# Side-chain edits in a nanobody against a HAD family phosphatase

The target was a HAD family phosphatase from Alphaproteobacteria.

Target sequence: MSNSGNIMDLVQSKNFSALIFDCDGTLVDTKFFHFFTLRGALHEVGITLRQDWYFSRLGLSRDDLFIEIKKEQDAEFDEESVKETISKTYKQNIHHVKEIELVSSIARKLSGKLPLSVASGGQREIVLRTLAAVGLDSIFDFVVTVEDVTRGKPSPELFLLAASKMGVAPSQCLVLEDSNEGIEAAHRASALSIDIREFV

Starting nanobody: EVQLVESGGGVVQPGRSLRLSCAASGFDFRYALMSWVRQAPGKGLEWIGDIEVEDKTKYNPSLKSLVTISRDDSTNTLYLQMNSLRAEDTAIYYCAKRRWQNGKYRYLWGKGTLVTVSS

The two are predicted to dock like this:
């Protein structure tokens, strides 16, 4: 490998004491999996979910996304029914997802050598199952999810909480992220960041 | 250099209340996970509780009704409020900061402050 473009070289060039990883789209290739799962569940209750609309809002929590869907479509739907369908579909199909080895190899190499955490806007059960499905469930010291905070990305709260749990100042954390909202959240936390989209 | 200095201990009658303080310096207190721990005579360390960012607290279930942890980021001070004190609450009380060292999470401790509950 010559002199640039290697994500591990970039990581090693930065001065930090802990790593924080996003999950979906950073550690695990799940973005389309989540879209198709949600689209199918919403279809069962009569709601059409457009692909471009969904992907422009990847930073939102599921509950916030439901609020926006109801508002935009002037609609109501049974959220608990949708959540139940998502859970069933997810359990049946999660074994098909793959880790993003470019990023997950960093986590595997540094596990036990410095604090590692996941900070995700996803639901805890789903995030934990996603990590387990690709064998990353024992790598991280802490997993911080939407249930742990009041505001999701681009609020820095998820990253501030992860840093707090690891006992490391946010300015000493390196965040690996794949979304505009996540990179903004890292900036607001005064953390270092790498946008992994630059390497895929 | 990180420093933690506890104060507010002393002799107190059963049933009374007491507030302990921990003055912190040498790190960014605003974002730190801070803890209170105690050690009764002849016993091991007992975790009292943690306080995190946004003042989120978690307590030892056996002490939850007795204690409240709070913080003042403007003065870098951690507090432990103890109510309805009992003789078994006699202990040295420490504040602690979590840190990563040599592959493990460890705690930096102050020297502690002695609380003696006696009639």
């Amino acid at each position: 490998m010559s002199n640039s473009g290697n994500i591990m070289d970039l990581v090693q060039s930065k001065n930090f004491s802990a790593l924080i990883f996003d999950c979906d789209g950073t550690l695990v290739d799940t973005k389309f999996f989540h879209f198709f799962t949600l689209r199918g569940a919403l279809h069962e209750v009569g709601i059409t979910l457009r692909q471009d609309w969904y992907f422009s809002r990847l930073g939102l929590s599921r509950d916030d996304l439901f609020i926006e869907i109801k508002k935009e479509q002037d609609a109501e739907f049974d959220e608990e029914s949708v959540k139940e369908t998502i859970s069933k579909t997810y359990k049946q199909n999660i074994h098909h997802v793959k880790e993003i080895e470019l990023v997950s190899s960093i986590a595997r190499k540094l596990s036990g050598k410095l604090p590692l955490s996941v900070a995700s806007g996803g639901q805890r059960e789903i995030v934990l199952r996603t990590l387990a499905a690709v064998g990353l469930d024992s790598i991280f010291d802490f997993v911080v999810t939407v249930e742990d905070v009041t505001r999701g990305k681009p609020s820095p709260e998820l990253f501030l909480l992860a840093a707090s749990k690891m006992g490391v100042a946010p300015s000493q954390c390196l965040v690996l992220e794949d979304s505009n909202e996540g990179i903004e959240a890292a900036h607001r936390a005064s953390a270092l960041s790498i946008d992994i989209r630059e390497f895929v | 250099e990180v420093q933690l200095v506890e104060s507010g201990g002393g002799v107190v009658q059963p049933g009374r209340s007491l507030r302990l303080s921990c003055a912190a310096s040498g790190f960014d207190f605003r974002y730190a996970l801070m803890s209170w721990v105690r050690q009764a005579p002849g016993k091991g360390l007992e975790w009292i509780g943690d306080i995190e960012v946004e003042d989120k607290t978690k307590y030892n279930p056996s002490l939850k009704s007795l204690v409240t942890i709070s913080r003042d980021d403007s003065t870098n001070t951690l507090y432990l409020q103890m109510n309805s004190l009992r003789a078994e609450d006699t202990a040295i009380y420490y504040c602690a900061k979590r840190r990563w060292q040599n592959g493990k999470y460890r705690y930096l401790w102050g020297k502690g402050t002695l609380v003696t509950v006696s009639s």

Residues are numbered sequentially along each chain, without an antibody numbering scheme. All structures and binding effects were computed rather than measured, so they may be mistaken.

The site had two adjoining parts. On a largely helical patch, the nanobody's CDR1 residue Y31 lay against target L160 and P170 and made a backbone hydrogen bond to S164. In CDR2, E52 formed a salt bridge with target K165, V53 rested on L161, and K56 hydrogen-bonded to the backbone of D148.

CDR3 covered the neighbouring, loop-rich surface. Its R98 hydrogen-bonded to the backbone of target K165, and W100 lay across target G112, K113, L114 and P115. Its Y105 sat against target P115, D141, F142 and M166, with a hydrogen bond to D141.

## G103→R

The CDR3 edit G103→R raised predicted affinity sharply. Glycine had only grazed target G112, whereas arginine lay against K113. Arginine and lysine are both positive, so charge attraction between them could not explain the gain. The side chain may have added contact surface, or replacing a flexible glycine may have steadied the loop. The edit was carried forward.

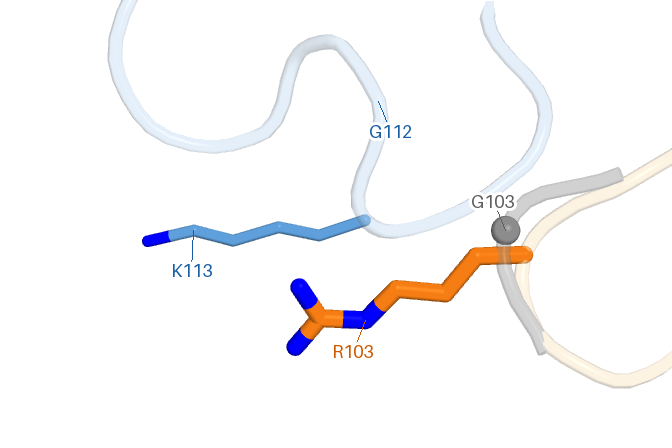
G103→R beside target G112 and K113, with the old side chain in gray, the new one in orange and target residues in blue. Throughout, dashed lines are the polar contacts of just the one model drawn; the discussion ignores those that don't recur across predictions.

## E54→L

With E54→L in CDR2, the modelled interface improved. Glutamate had made only glancing contact with target R151 and E157, while leucine settled against V149 and E157. The edit probably helped by replacing a negative charge near E157 with a nonpolar surface.

Nearby, binder E52, V53 and K56 gained packing on target K165, S164 and L161, respectively. Binder K58 was no longer close to the like charge of K165, although binder L33 lost a backbone hydrogen bond to S164. This mutant became the best design so far.

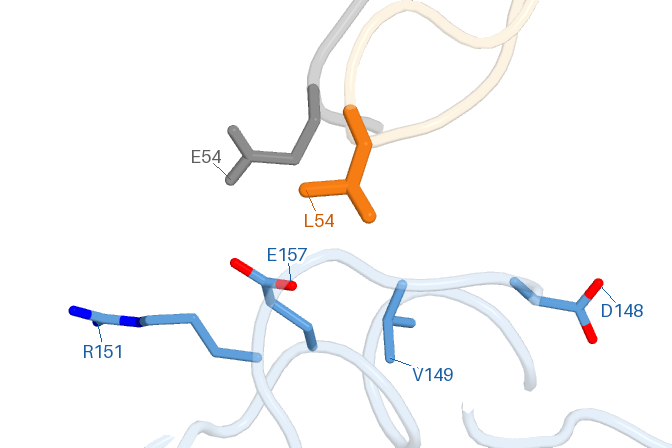
E54→L with target D148, V149, R151 and E157.

## L54→D

L54→D was predicted to impair binding. Aspartate gave up leucine's packing and put a negative charge close to target E157, supporting the inference that acids suited this spot poorly. Binder L33 regained its hydrogen bond, but E52 and K56 lost their packing on the target. L54 was retained.

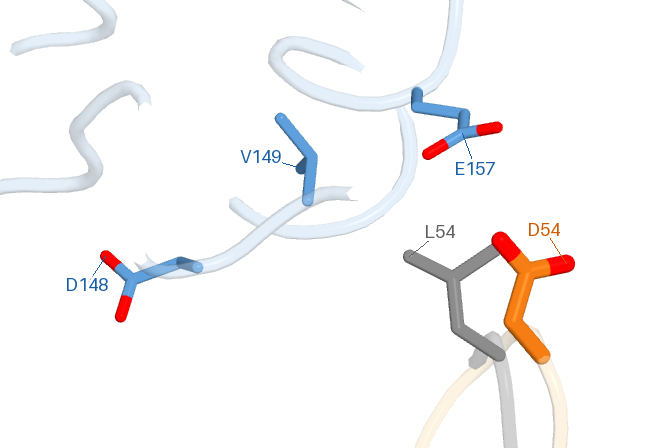
L54→D near target D148, V149 and E157.

## R103→K

Predicted affinity was essentially unchanged by R103→K. Lysine kept the positive charge but only brushed target G112 and K113, which suggested that arginine's closer contact with K113 was dispensable. R103 stayed in the design.

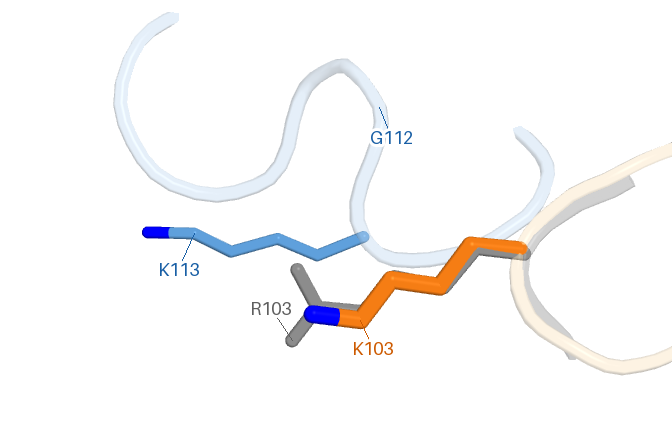
R103→K next to target G112 and K113.

## R98→G

The CDR3 mutant R98→G was much less likely to bind, by the model. Arginine had reached the backbone of target K165, where a carbonyl oxygen can accept a hydrogen bond. Glycine lost that bond and scarcely met G167.

Binder E52, R103 and Y105 also lost packing on target K165, K113 and P115, respectively, so the arginine may have helped seat the wider interface. The edit was dropped.

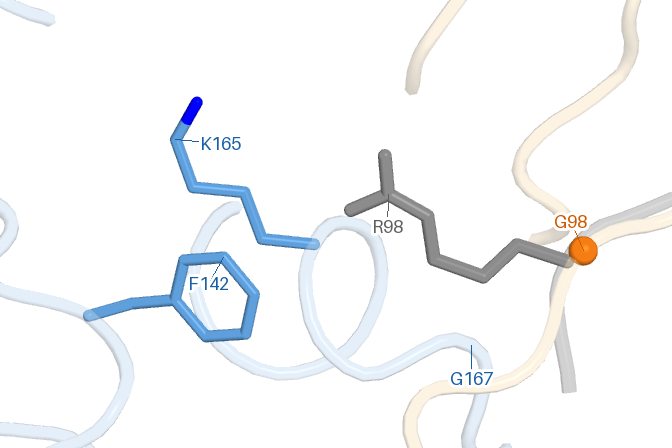
R98→G with target F142, K165 and G167.

## R98→T

The modelled interface deteriorated greatly with R98→T. Threonine made only faint contact with target G167, the bond to K165 disappeared, and binder K56 no longer rested on target L161. Threonine can donate a hydrogen bond, but it was probably too short to replace the one arginine made. R98 was kept.

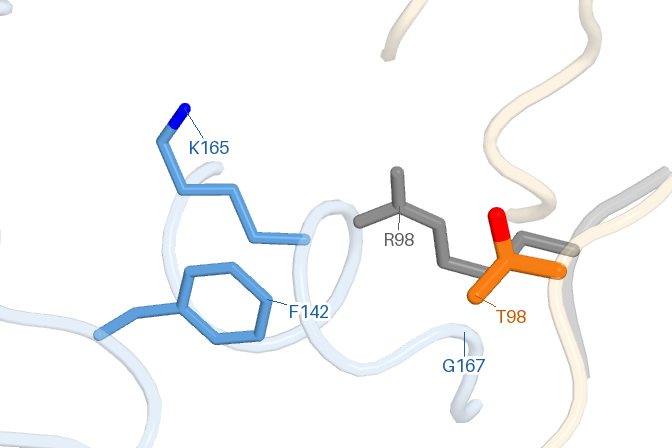
R98→T beside target F142, K165 and G167.

## W100→P

Predicted affinity fell steeply with W100→P in CDR3. In the best design so far, the broad tryptophan ring covered target K113, L114 and P115. The mutant could not be placed reliably on the target, so its contacts were unknown. Proline removes the aromatic surface and also restricts the backbone, and either effect could have been responsible. W100 remained.

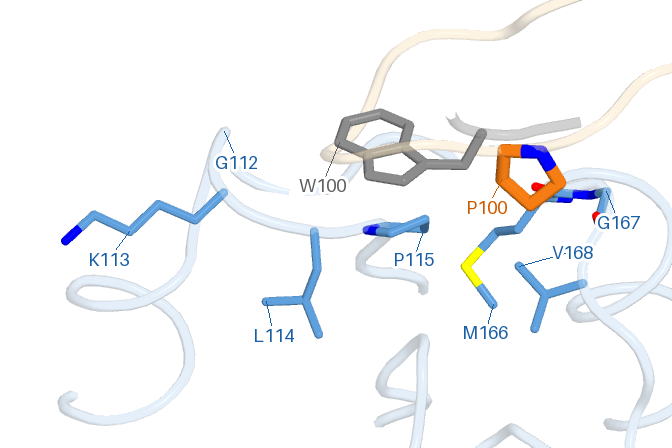
W100→P laid onto the earlier design's pose, with target G112 to P115 and M166 to V168.

## Y105→H

Y105→H, also in CDR3, was predicted to impair binding severely. Yet histidine kept tyrosine's contacts with target P115, D141, F142 and M166, including the hydrogen bond to D141, so the local contacts did not explain the loss.

Elsewhere, binder E52, K56 and R103 lost packing on target K165, L161 and K113, respectively. A smaller, more polar ring may have fitted the largely nonpolar surroundings less well. The edit was not kept.

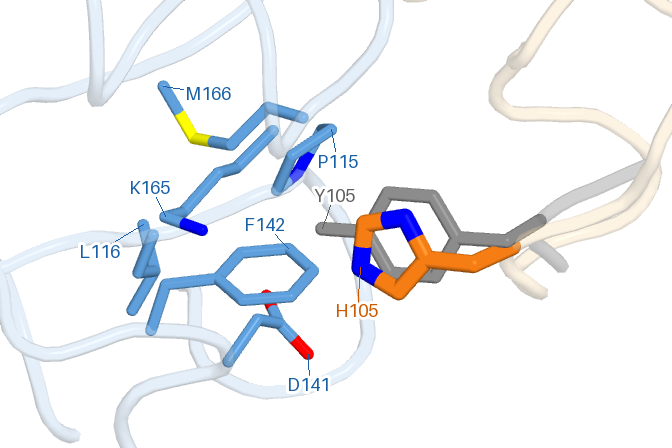
Y105→H among target P115, L116, D141, F142, K165 and M166.

## Q101→I

The CDR3 edit Q101→I made the nanobody far less likely to bind, by the model. Glutamine had no persistent contact with the target, and the mutant's position was too uncertain to interpret, so contacts offered no explanation. One possibility was that β-branched isoleucine disturbed the loop shape next to binder W100. Q101 was retained.

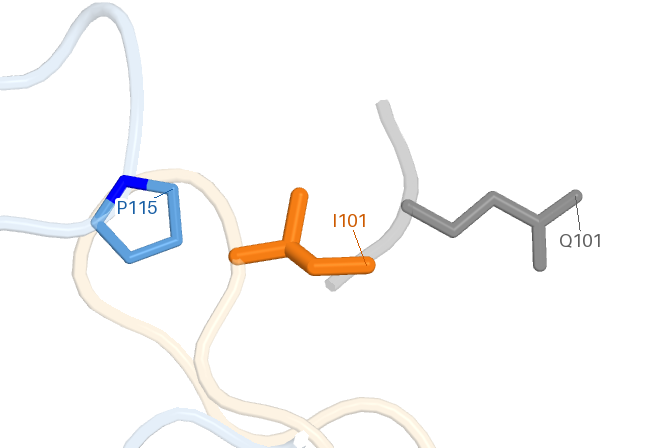
Q101→I superimposed on the earlier design's pose, with target P115.

## V53→A

Predicted affinity rose with V53→A in CDR2. Valine had lain against target L161 and S164. Alanine kept the L161 contact and formed a backbone hydrogen bond to S164, perhaps because the smaller side chain let the main chain approach the helix more closely. This mutant, which also carried R103 and L54, became the best design so far.

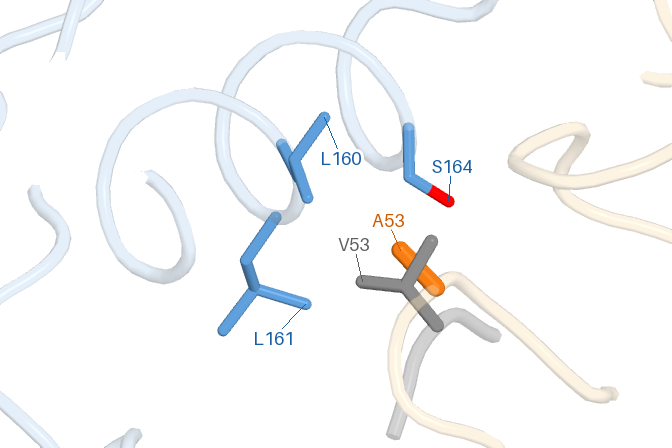
V53→A with target L160, L161 and S164.

## R98→N

With R98→N, the modelled interface deteriorated. Arginine had both bonded to the backbone of target K165 and lain against G167, whereas asparagine only skimmed G167. Binder R103 and Y105 also lost packing on target K113 and P115, respectively. Like threonine, asparagine offered a polar group but apparently lacked the reach. R98 stayed.

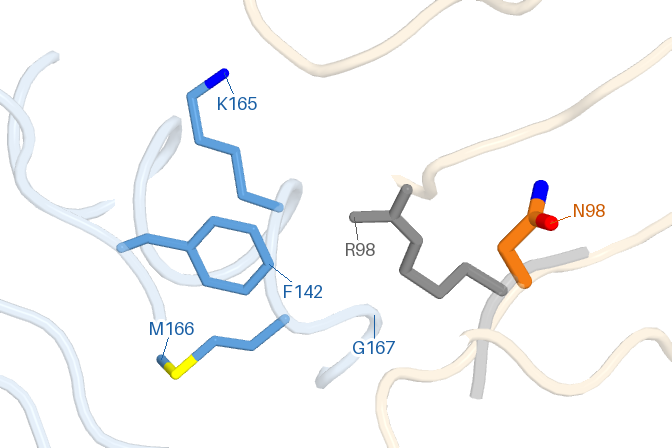
R98→N near target F142, K165, M166 and G167.

## R103→Y

R103→Y left predicted binding about the same. Tyrosine rested on target K113 as arginine had, suggesting that a neutral aromatic side chain could serve as well as a positive one. The edit was not carried forward.

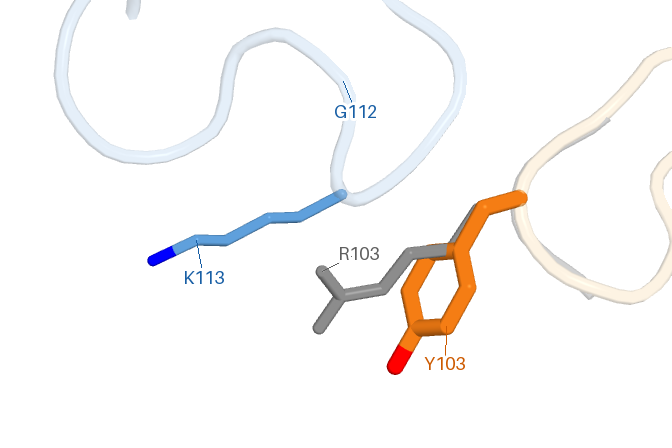
R103→Y beside target G112 and K113.

## K56→L

The modelled interface neither improved nor deteriorated appreciably with K56→L in CDR2. Leucine lost the hydrogen bond to the backbone of target D148 but stayed against L161, and binder A53 gained contact with target L160. Either the bond contributed little or nonpolar packing made up for it. K56 was kept.

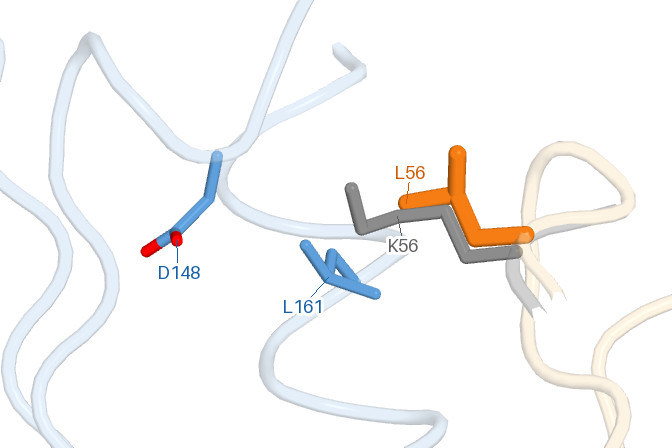
K56→L with target D148 and L161.

## Y105→F

Predicted affinity held steady with Y105→F. Lacking the hydroxyl, phenylalanine lost the hydrogen bond to target D141 but still sat against P115, D141, F142 and M166. Histidine had kept that bond and fared much worse, so the two mutants together implied that the nonpolar ring mattered more than the bond. Y105 remained in place.

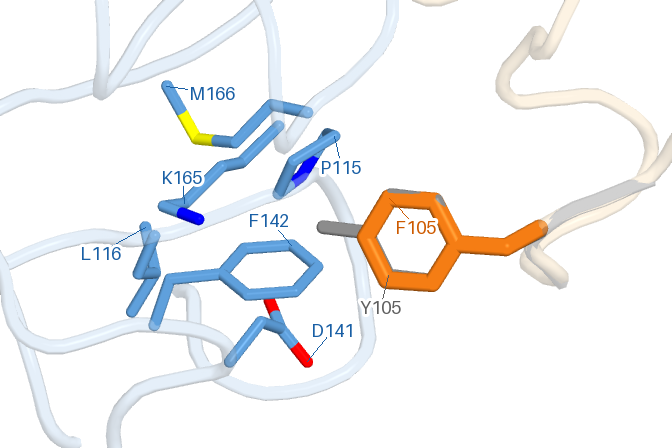
Y105→F among target P115, L116, D141, F142, K165 and M166.

## R103→D

The charge-reversal mutant R103→D was about as likely to bind, by the model, as the best design so far. Aspartate only grazed target G112 and K113 and formed no salt bridge with the lysine.

Basic, aromatic and acidic residues had now performed alike here, with or without close contact. The gain from G103→R therefore probably came from removing glycine and limiting the loop's flexibility. R103 was retained.

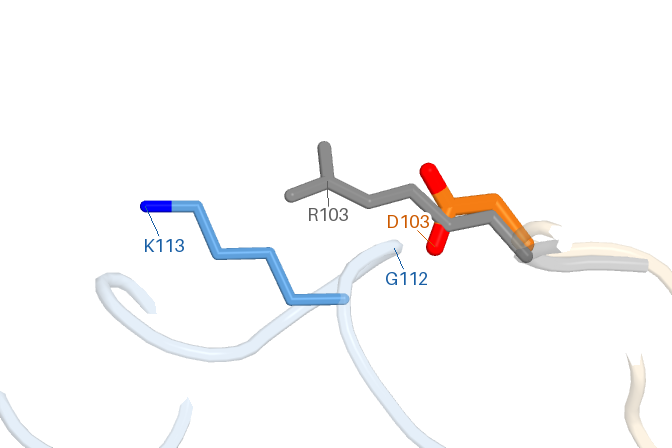
R103→D next to target G112 and K113.

## A32→S

A32→S in CDR1 had no clear effect on predicted binding. Alanine and serine both made only marginal contact with target S164, and the added hydroxyl found no hydrogen-bond partner on the target. A32 was kept.

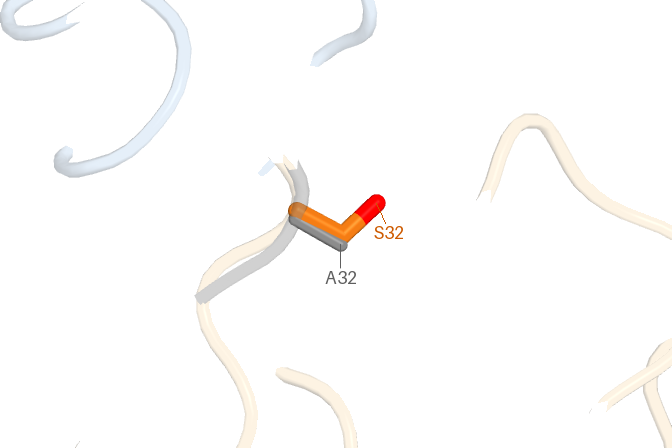
A32→S, with no target residue close enough to be drawn.

## G103→R/E54→L/V53→A

The best design overall was G103→R/E54→L/V53→A. Its predicted binding was far better than that of the starting nanobody, and its interface was modelled with confidence. In this complex, binder A53 lay on target L161 and hydrogen-bonded to S164, L54 rested on target E157, and R103 on target K113.

Final sequence: EVQLVESGGGVVQPGRSLRLSCAASGFDFRYALMSWVRQAPGKGLEWIGDIEALDKTKYNPSLKSLVTISRDDSTNTLYLQMNSLRAEDTAIYYCAKRRWQNRKYRYLWGKGTLVTVSS

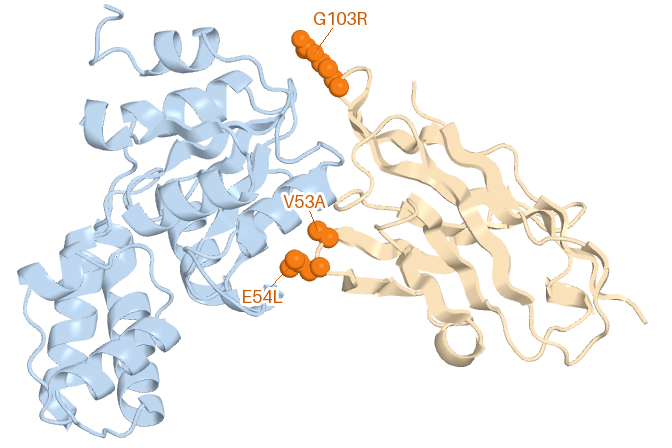
The whole final complex, with the target in pale blue, the binder in pale orange and side chains that differ from the start as orange spheres.

## What this target wants from a binder

The predictions favored an interface anchored by the binder's CDR3. That meant a long arginine at 98 reaching the backbone of target K165, a tryptophan at 100 covering the G112 to P115 loop, and tyrosine or phenylalanine at 105 against target P115, F142 and M166. At binder position 103, every tested alternative to glycine served about equally well.

On the helical patch, they favored a small alanine at binder position 53 and a nonpolar leucine at 54, while tolerating lysine or leucine at 56 and alanine or serine at 32. Binder Y31 and E52 also contacted this patch, but their contributions were never tested.

The predictions argued against an acid at 54 near target E157, short side chains at 98, proline at 100, glycine at 103 and histidine at 105. They also disfavored isoleucine at 101, even though the glutamine it replaced had no lasting contact with the target.